# Reading mutations in an antibody against a PAS sensor domain

The target is a PAS sensor domain-containing protein from Actinomycetes.

Target sequence: MNRTIAEAALDSAEDAIITVDTTGHITSWNPAAQTVFGHSADEAIGQTLALIIPAEHRARHMAGFHHAMDSGNLTHEGRPARVIGTKADGAHIDLEMTLGVIDGENDAPSGVVAVLRRGATEPISFVP

Starting antibody Fv, numbered sequentially along each chain: VH: EVQLVESGGGLVQPGGSLRLSCAASGFSIKYQLMHWVRQAPGKGLEWVASIQPSEGVTSYADSVKGRFTISADTSKNTAYLQMNSLRAEDTAVYYCARDRGGDDFYLEAAALAYWGQGTLVTVSS VL: DIQMTQSPSSLSASVGDRVTITCRASQSVFSLLAWYQQKPGKAPKLLIYSASSLQSGVPSRFSGSRSGTDFTLTISSLQPEDFATYYCQQYLRYPYTFGQGTKVEIK

Backbone model:
Amino acid sequence: MNRTIAEAALDSAEDAIITVDTTGHITSWNPAAQTVFGHSADEAIGQTLALIIPAEHRARHMAGFHHAMDSGNLTHEGRPARVIGTKADGAHIDLEMTLGVIDGENDAPSGVVAVLRRGATEPISFVP
Amino acid sequence: EVQLVESGGGLVQPGGSLRLSCAASGFSIKYQLMHWVRQAPGKGLEWVASIQPSEGVTSYADSVKGRFTISADTSKNTAYLQMNSLRAEDTAVYYCARDRGGDDFYLEAAALAYWGQGTLVTVSS
Amino acid sequence: DIQMTQSPSSLSASVGDRVTITCRASQSVFSLLAWYQQKPGKAPKLLIYSASSLQSGVPSRFSGSRSGTDFTLTISSLQPEDFATYYCQQYLRYPYTFGQGTKVEIK
Repeated sequence: MNRTIAEAALDSAEDAIITVDTTGHITSWNPAAQTVFGHSADEAIGQTLALIIPAEHRARHMAGFHHAMDSGNLTHEGRPARVIGTKADGAHIDLEMTLGVIDGENDAPSGVVAVLRRGATEPISFVP
Repeated sequence: EVQLVESGGGLVQPGGSLRLSCAASGFSIKYQLMHWVRQAPGKGLEWVASIQPSEGVTSYADSVKGRFTISADTSKNTAYLQMNSLRAEDTAVYYCARDRGGDDFYLEAAALAYWGQGTLVTVSS
Repeated sequence: DIQMTQSPSSLSASVGDRVTITCRASQSVFSLLAWYQQKPGKAPKLLIYSASSLQSGVPSRFSGSRSGTDFTLTISSLQPEDFATYYCQQYLRYPYTFGQGTKVEIK
């Protein structure tokens, strides 16, 4: 019953909010993430990001994630991106995603936060 | 600058084997998705195989499954295509290609932005 | 497998003409479609990625568009160096598949 401000914000958000550690394992999964992807928090937490990435794109995505964590560089931080996710029923879903770095010790990241929403049926312009 | 240089093509009899190499420079192949795409004389383009070296994941076209093996040696920054049980219909120019990578989002980065000049494989009696 | 049906198979046009090439996917590929240019004896060159995004270094007379599963490459004012064969390609899922090509001849 006693929610913190952060918990209330995560629980009330319409956007899916997912955090992952530097090894690509899901560390948090808000109620909207369950609505979007069809996995409960109990199913998702502890799984790798592969859970929500189409099988055909997993290797490319995980390699890019591990490279970003190894180098400390996130080239798309703060920029919206069009991405394709996979729901629990196997269906693909068109999403818009924004990434943020979760700070760790000594300027190293401790993980990433992803904020996701359903994409429009038309292409999104990425003009800065 | 990104460069891809294929080698190892040549004339081979049906049932024979050949190994193609794709030497990469200007980037590390370790975190990239590397591809082989072929083009038979006077025909269109056909995707053959892909590898992601750091994850160790490979994919193959049905026409080559069980006969071809894609591999990578990150210490030599080189991808390979081992072609066994070659058939006349495998005659083609074989291109090595790399996706856009870099500044694009990972899913949209899969378009083939970088190509080598190709190596010709001829399978005939 | 996702089939890419490209039309026309060939066309002849004059310098300065507007040229349109179409490509239809057998199922949705979202916007994960690329256009390539290939000249005889050369490797393909990426022109358009993500259906409508222009690759760096490609002239602005090239553009791409999407309507559902129908994709269009447009050359707004054909130049002598644009005679080539053009291919569309989906990269949503393996096997990646190409259209059969459109040969553009300048007359």

Every structure and outcome here is computed, and none rests on a binding measurement.

## Heavy D99N

Does heavy D99N, in CDR-H3, weaken binding?

Prediction: Yes, it does. Asp99 packs against target Arg60 and forms a salt bridge with it. Asparagine is similar in shape but uncharged, and it holds no steady contact. Light Leu32 gains packing on target Ile84, but the lost charge pair probably matters more. Asp99 stays.

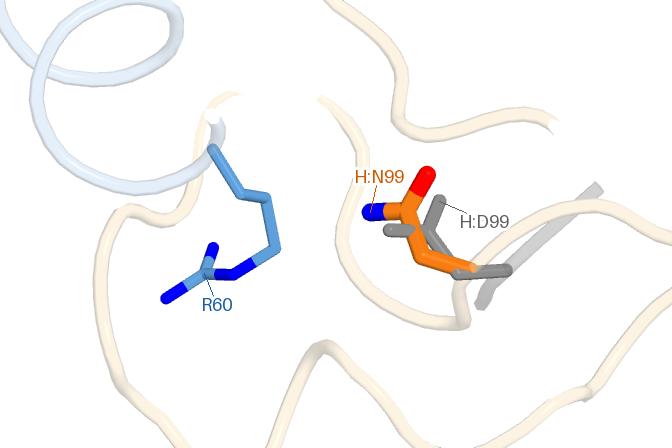
Heavy D99N beside target Arg60, with the old side chain gray, the new one orange and target residues blue. The close-ups each come from a single predicted structure, whose polar contacts are dashed; the text follows the consensus of the predictions, so the two can differ.

## Light F30M

In what direction, if any, would light F30M, in CDR-L1, move binding?

Prediction: Upward. Phe30 rests on target Ile84, His92 and Asp94, and methionine adds Ile93. Light Leu32, Leu92 and Tyr94 also gain packing, on target Ile84, His92 and Glu56 respectively. A flexible side chain may fit these target strands better than a rigid ring. F30M is carried forward.

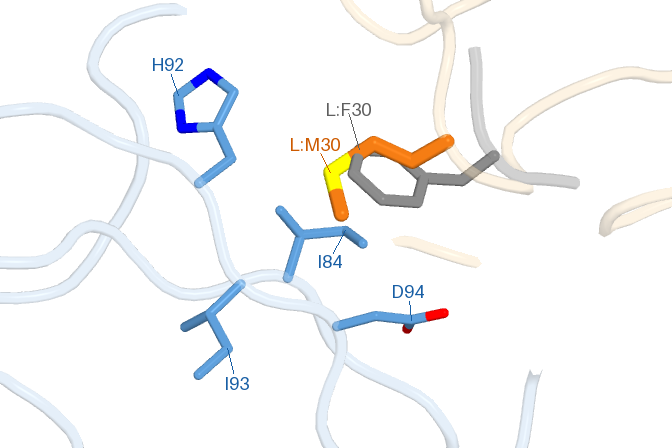
Light F30M with target Ile84, His92, Ile93 and Asp94.

## Heavy L107G

Relative to the best design so far, is heavy L107G, in CDR-H3, a tighter or a looser binder?

Prediction: Neither; affinity is about the same. Leu107 lies against target Pro54, His57 and Ile84, whereas glycine only grazes His57. Heavy Asp104 also loses a hydrogen bond to target His76, and light Met30 leaves target Asp94. The contacts do not explain why these losses cost so little. Leu107 stays.

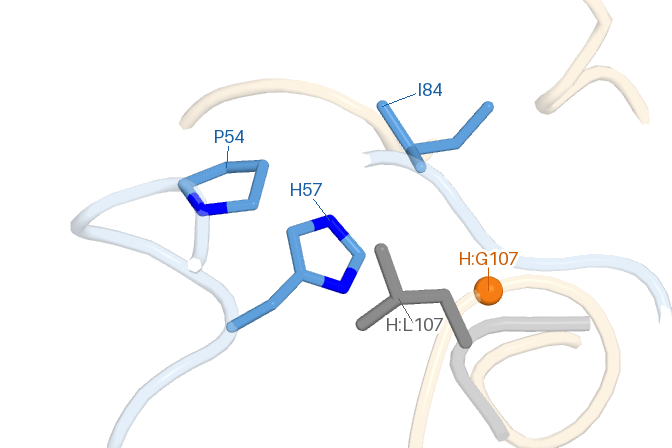
Heavy L107G with target Pro54, His57 and Ile84.

## Light S31A

Does light S31A, in CDR-L1, weaken binding?

Prediction: No, binding looks unaffected. Ser31 only brushes target Arg82 and Asp94, and alanine still brushes Arg82. The serine hydroxyl seems to contribute little in this design. The mutation is not adopted.

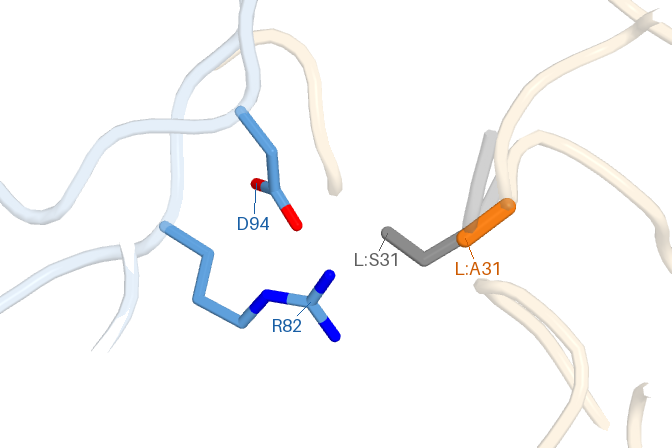
Light S31A with target Arg82 and Asp94.

## Heavy D99F

Which way, if at all, would heavy D99F move binding?

Prediction: Downward. Phenylalanine still packs on target Arg60, and heavy Tyr106 gains a backbone hydrogen bond to that residue, but the salt bridge is gone. As with asparagine, the missing negative charge is the likely cause. Asp99 is retained.

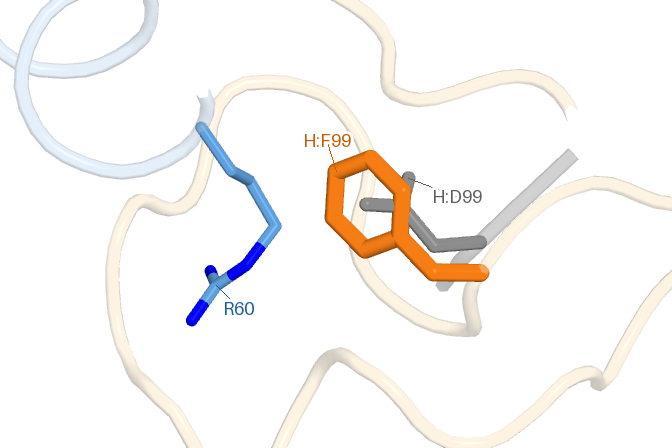
Heavy D99F beside target Arg60.

## Light R93Y

Does light R93Y, in CDR-L3, bind more tightly or more loosely than the best design so far?

Prediction: More tightly. Arg93 packs on target Glu56 and forms a salt bridge with it. Tyrosine instead packs on target His92 and hydrogen-bonds to it. A ring with a polar tip suits histidine, and this pairing may be worth more than the charge pair it replaces. R93Y joins F30M.

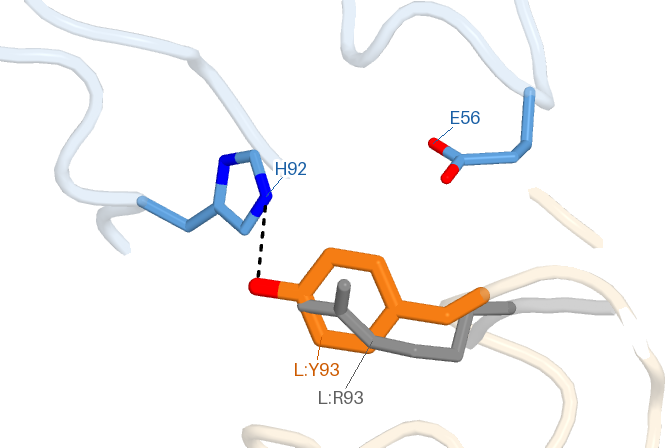
Light R93Y with target Glu56 and His92.

## Heavy L33F

Does heavy L33F, in CDR-H1, weaken binding?

Prediction: Yes, by a large margin. Leu33 packs on target Arg60, and phenylalanine reaches Ala59 as well. Heavy Ala110 gains contact with target Arg60, while heavy Gln52 loses target Ala59. The ring may crowd its neighbors against the target helix. Leu33 stays.

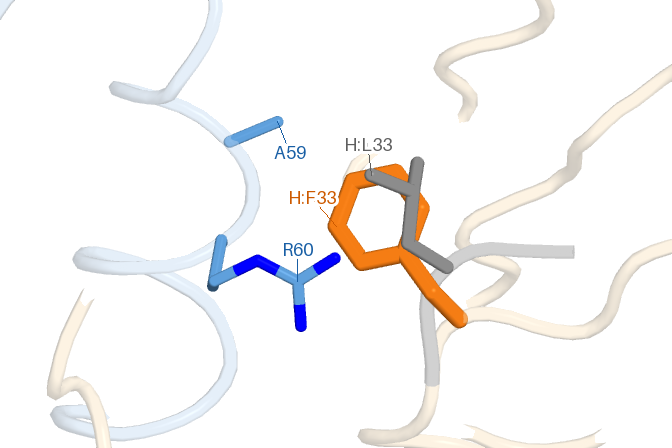
Heavy L33F with target Ala59 and Arg60.

## Light Q55E

In what direction, if any, would light Q55E, in CDR-L2, move binding?

Prediction: It stays about where it is. Neither glutamine nor glutamate makes steady contact with the target, so the added charge presumably has no partner there. Gln55 is kept.

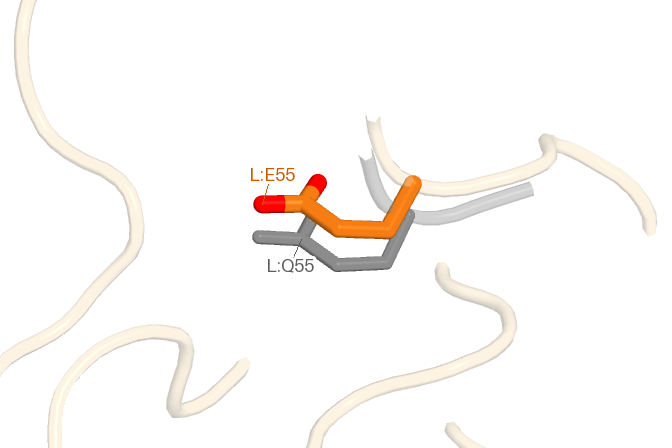
Light Q55E, with no target residue near enough to be drawn.

## Light Y93F

Compared with the best design so far, is light Y93F a tighter or a looser binder?

Prediction: Looser. Phenylalanine preserves the packing on target His92 but cannot make the tyrosine's hydrogen bond. Because the two differ only by a hydroxyl, that bond appears to be part of what makes tyrosine useful here. Tyr93 remains.

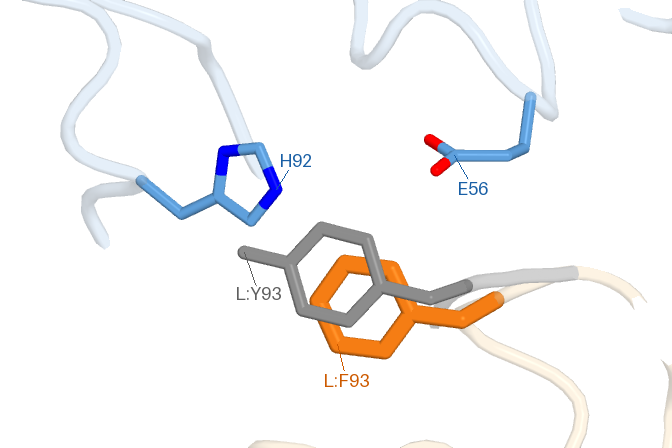
Light Y93F with target Glu56 and His92.

## Heavy E55D

Does heavy E55D, in CDR-H2, weaken binding?

Prediction: Yes, greatly. Glu55 lies along target Ala59, Met62 and Ala63 and hydrogen-bonds to His66. Aspartate, one carbon shorter, merely skims Ala59. New contacts from heavy Tyr31, Asp103 and Tyr106 do not compensate. With the charge unchanged, reach seems to be what matters. Glu55 stays.

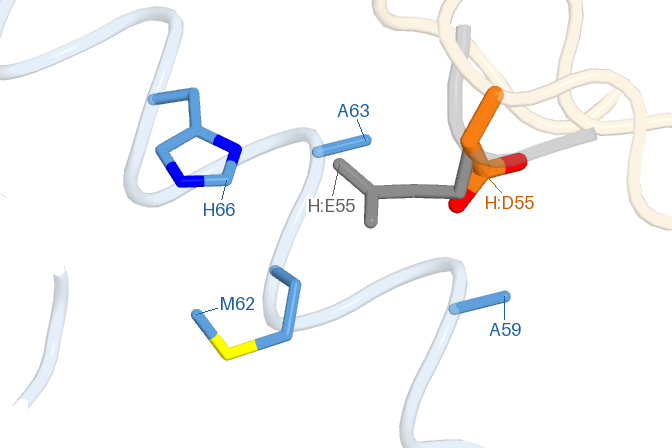
Heavy E55D with target Ala59, Met62, Ala63 and His66.

## Heavy D99M

Would heavy D99M move binding up, down or not at all?

Prediction: Down. Methionine replaces the salt bridge to target Arg60 with simple packing. Heavy Tyr106, Leu107 and Ala110 gain contacts, while heavy Glu108 loses target Arg82. Amide, aromatic and flexible nonpolar replacements all fall short, which points to the charge as the key feature. Asp99 is kept.

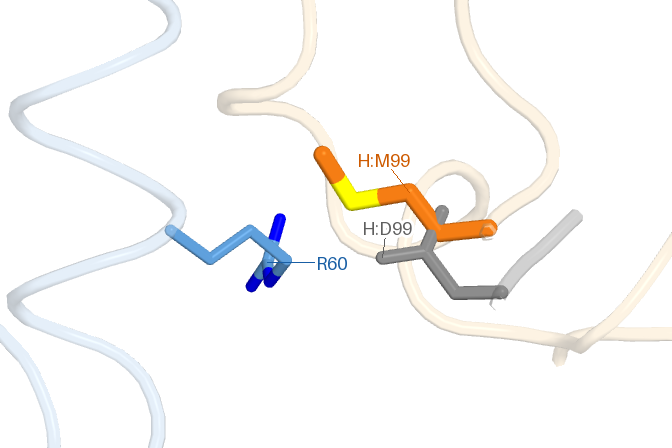
Heavy D99M beside target Arg60.

## Heavy Q52W

Relative to the best design so far, is heavy Q52W, in CDR-H2, a tighter or a looser binder?

Prediction: Much looser. Tryptophan packs on target Ala59 and Ala63, just as glutamine does. Nearby, heavy Leu33 loses target Arg60, while heavy Tyr106 and Ala110 gain it. The bulky ring may disturb how the loops sit on the helix. Gln52 stays.

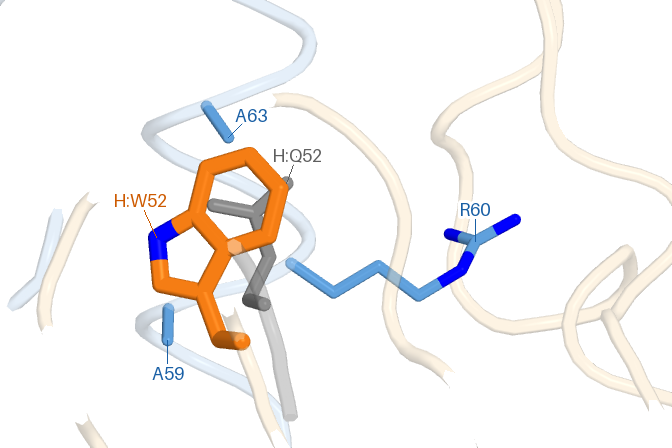
Heavy Q52W with target Ala59, Arg60 and Ala63.

## Heavy L33W

Does heavy L33W weaken binding?

Prediction: Yes, severely. Like phenylalanine, tryptophan touches target Ala59 in addition to Arg60, and heavy Ala110 gains contact with that arginine. However, heavy Gln52 and Glu55 both lose target Ala59, and heavy Glu108 loses target Arg82. Crowding is again the likely explanation. Leu33 is retained.

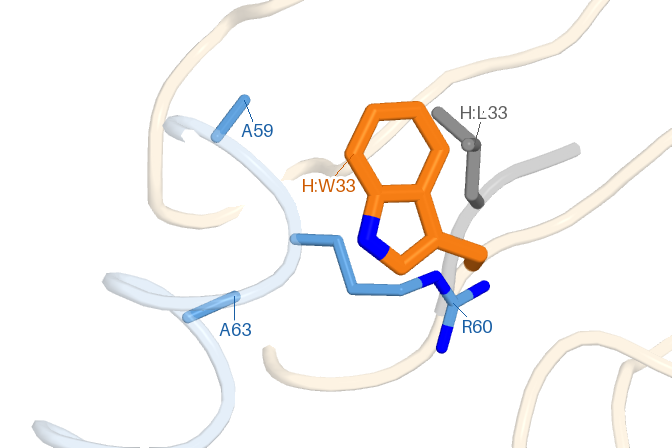
Heavy L33W with target Ala59, Arg60 and Ala63.

## Heavy G102P

In what direction, if any, would heavy G102P, in CDR-H3, move binding?

Prediction: In no clear direction. Gly102 makes a backbone hydrogen bond to target Arg60, whereas proline packs on target His67. Heavy Asp103 gains hydrogen bonds to target His67 and Thr75, heavy Phe105 gains a backbone bond to target Arg60, and heavy Glu55 loses target Met62. The loop seems to trade one set of contacts for a comparable one. Gly102 stays.

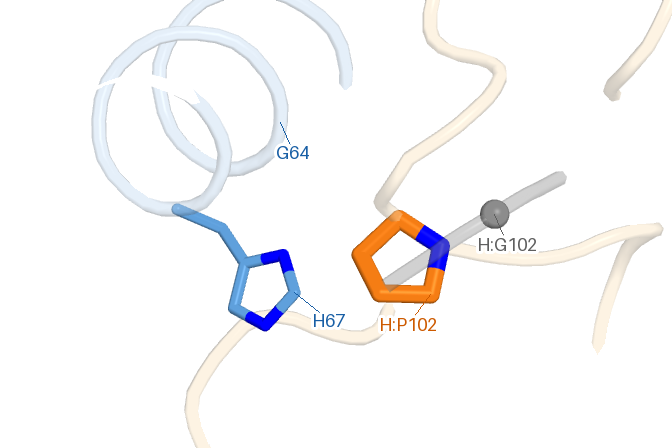
Heavy G102P with target Gly64 and His67, the old binder superimposed on the new pose.

## Heavy Q52F

Does heavy Q52F bind more tightly or more loosely than the best design so far?

Prediction: Far more loosely. Phenylalanine keeps glutamine's contacts with target Ala59 and Ala63 and adds Arg60. Meanwhile, heavy Glu55 loses its packing on target Ala63 and its hydrogen bond to target His66. Both rings tried here cost a neighbor its contacts, suggesting too little room. Gln52 remains.

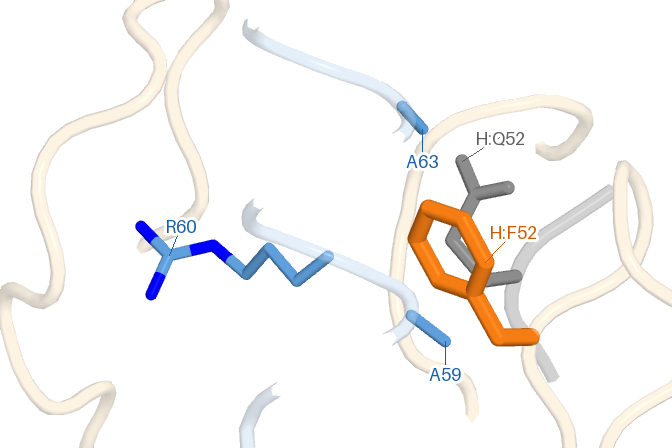
Heavy Q52F with target Ala59, Arg60 and Ala63.

## Heavy L33Q

Does heavy L33Q weaken binding?

Prediction: No, binding looks much the same. Glutamine packs on target Arg60 as leucine does. Heavy Tyr106 and Ala110 gain contacts with that arginine, and heavy Glu55 loses target Met62. Since a polar side chain of similar size is tolerated and rings are not, size probably matters more than polarity here. Leu33 is kept.

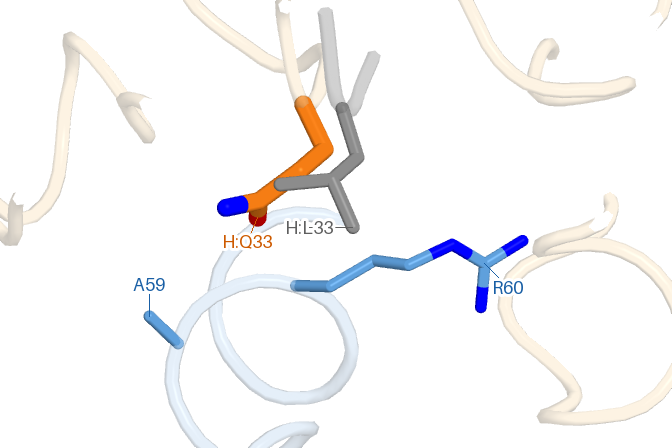
Heavy L33Q with target Ala59 and Arg60.

## Light S50Q

Which way, if at all, would light S50Q, in CDR-L2, move binding?

Prediction: Upward. Ser50 makes a backbone hydrogen bond to target Arg82. Glutamine keeps it, packs on the arginine and adds a hydrogen bond to its backbone. Light Ser53 also gains a bond to target Arg82, and heavy Asp104 packs on target Thr75, although heavy Glu108 loses its arginine contact. The longer polar side chain probably helps by reaching the target strand's main chain. S50Q is carried forward.

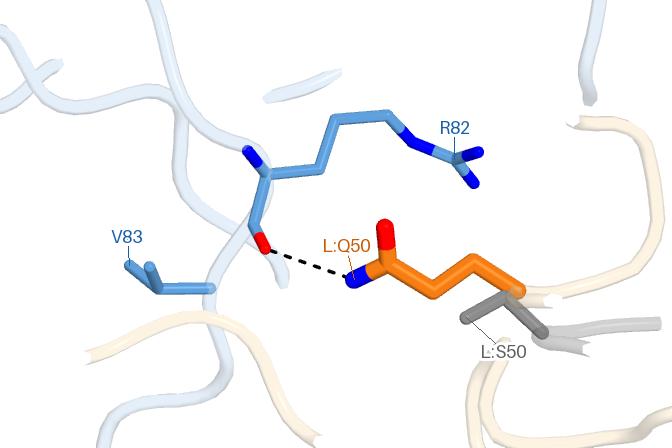
Light S50Q with target Arg82 and Val83.

## The resulting design

The best design overall carries light F30M + R93Y + S50Q and an unchanged heavy chain. It is predicted to bind far better than the start, and its interface is modelled with confidence.

Final sequence: VH: EVQLVESGGGLVQPGGSLRLSCAASGFSIKYQLMHWVRQAPGKGLEWVASIQPSEGVTSYADSVKGRFTISADTSKNTAYLQMNSLRAEDTAVYYCARDRGGDDFYLEAAALAYWGQGTLVTVSS VL: DIQMTQSPSSLSASVGDRVTITCRASQSVMSLLAWYQQKPGKAPKLLIYQASSLQSGVPSRFSGSRSGTDFTLTISSLQPEDFATYYCQQYLYYPYTFGQGTKVEIK

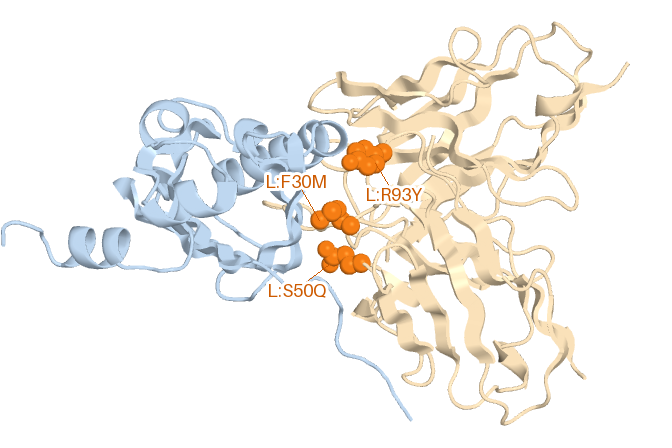
The whole final complex, with the target pale blue, the binder pale orange and the side chains that differ from the start as orange spheres.

## What this target wants from a binder

On the target helix around Arg60, the predictions favor keeping the existing fit. Heavy position 99 needs its negative charge, heavy 55 the reach of glutamate toward target His66, and heavy 33 and 52 medium-sized side chains. In the final model, heavy Phe105 also packs on target Gly64, Phe65, Ala68, Leu74 and Leu99, though no candidate tests it.

On the target strands, the predictions favor flexible methionine at light 30 against Ile84, His92 and Ile93, tyrosine at light 93 to both pack on and hydrogen-bond to His92, and glutamine at light 50 to engage Arg82. The mutations tried at light 31 and 55 and heavy 102 and 107 make little predicted difference.

The changes to avoid, by these predictions, are neutralizing heavy Asp99, removing the hydroxyl of light Tyr93 and, above all, shortening heavy Glu55 or placing aromatic rings at heavy 33 or 52.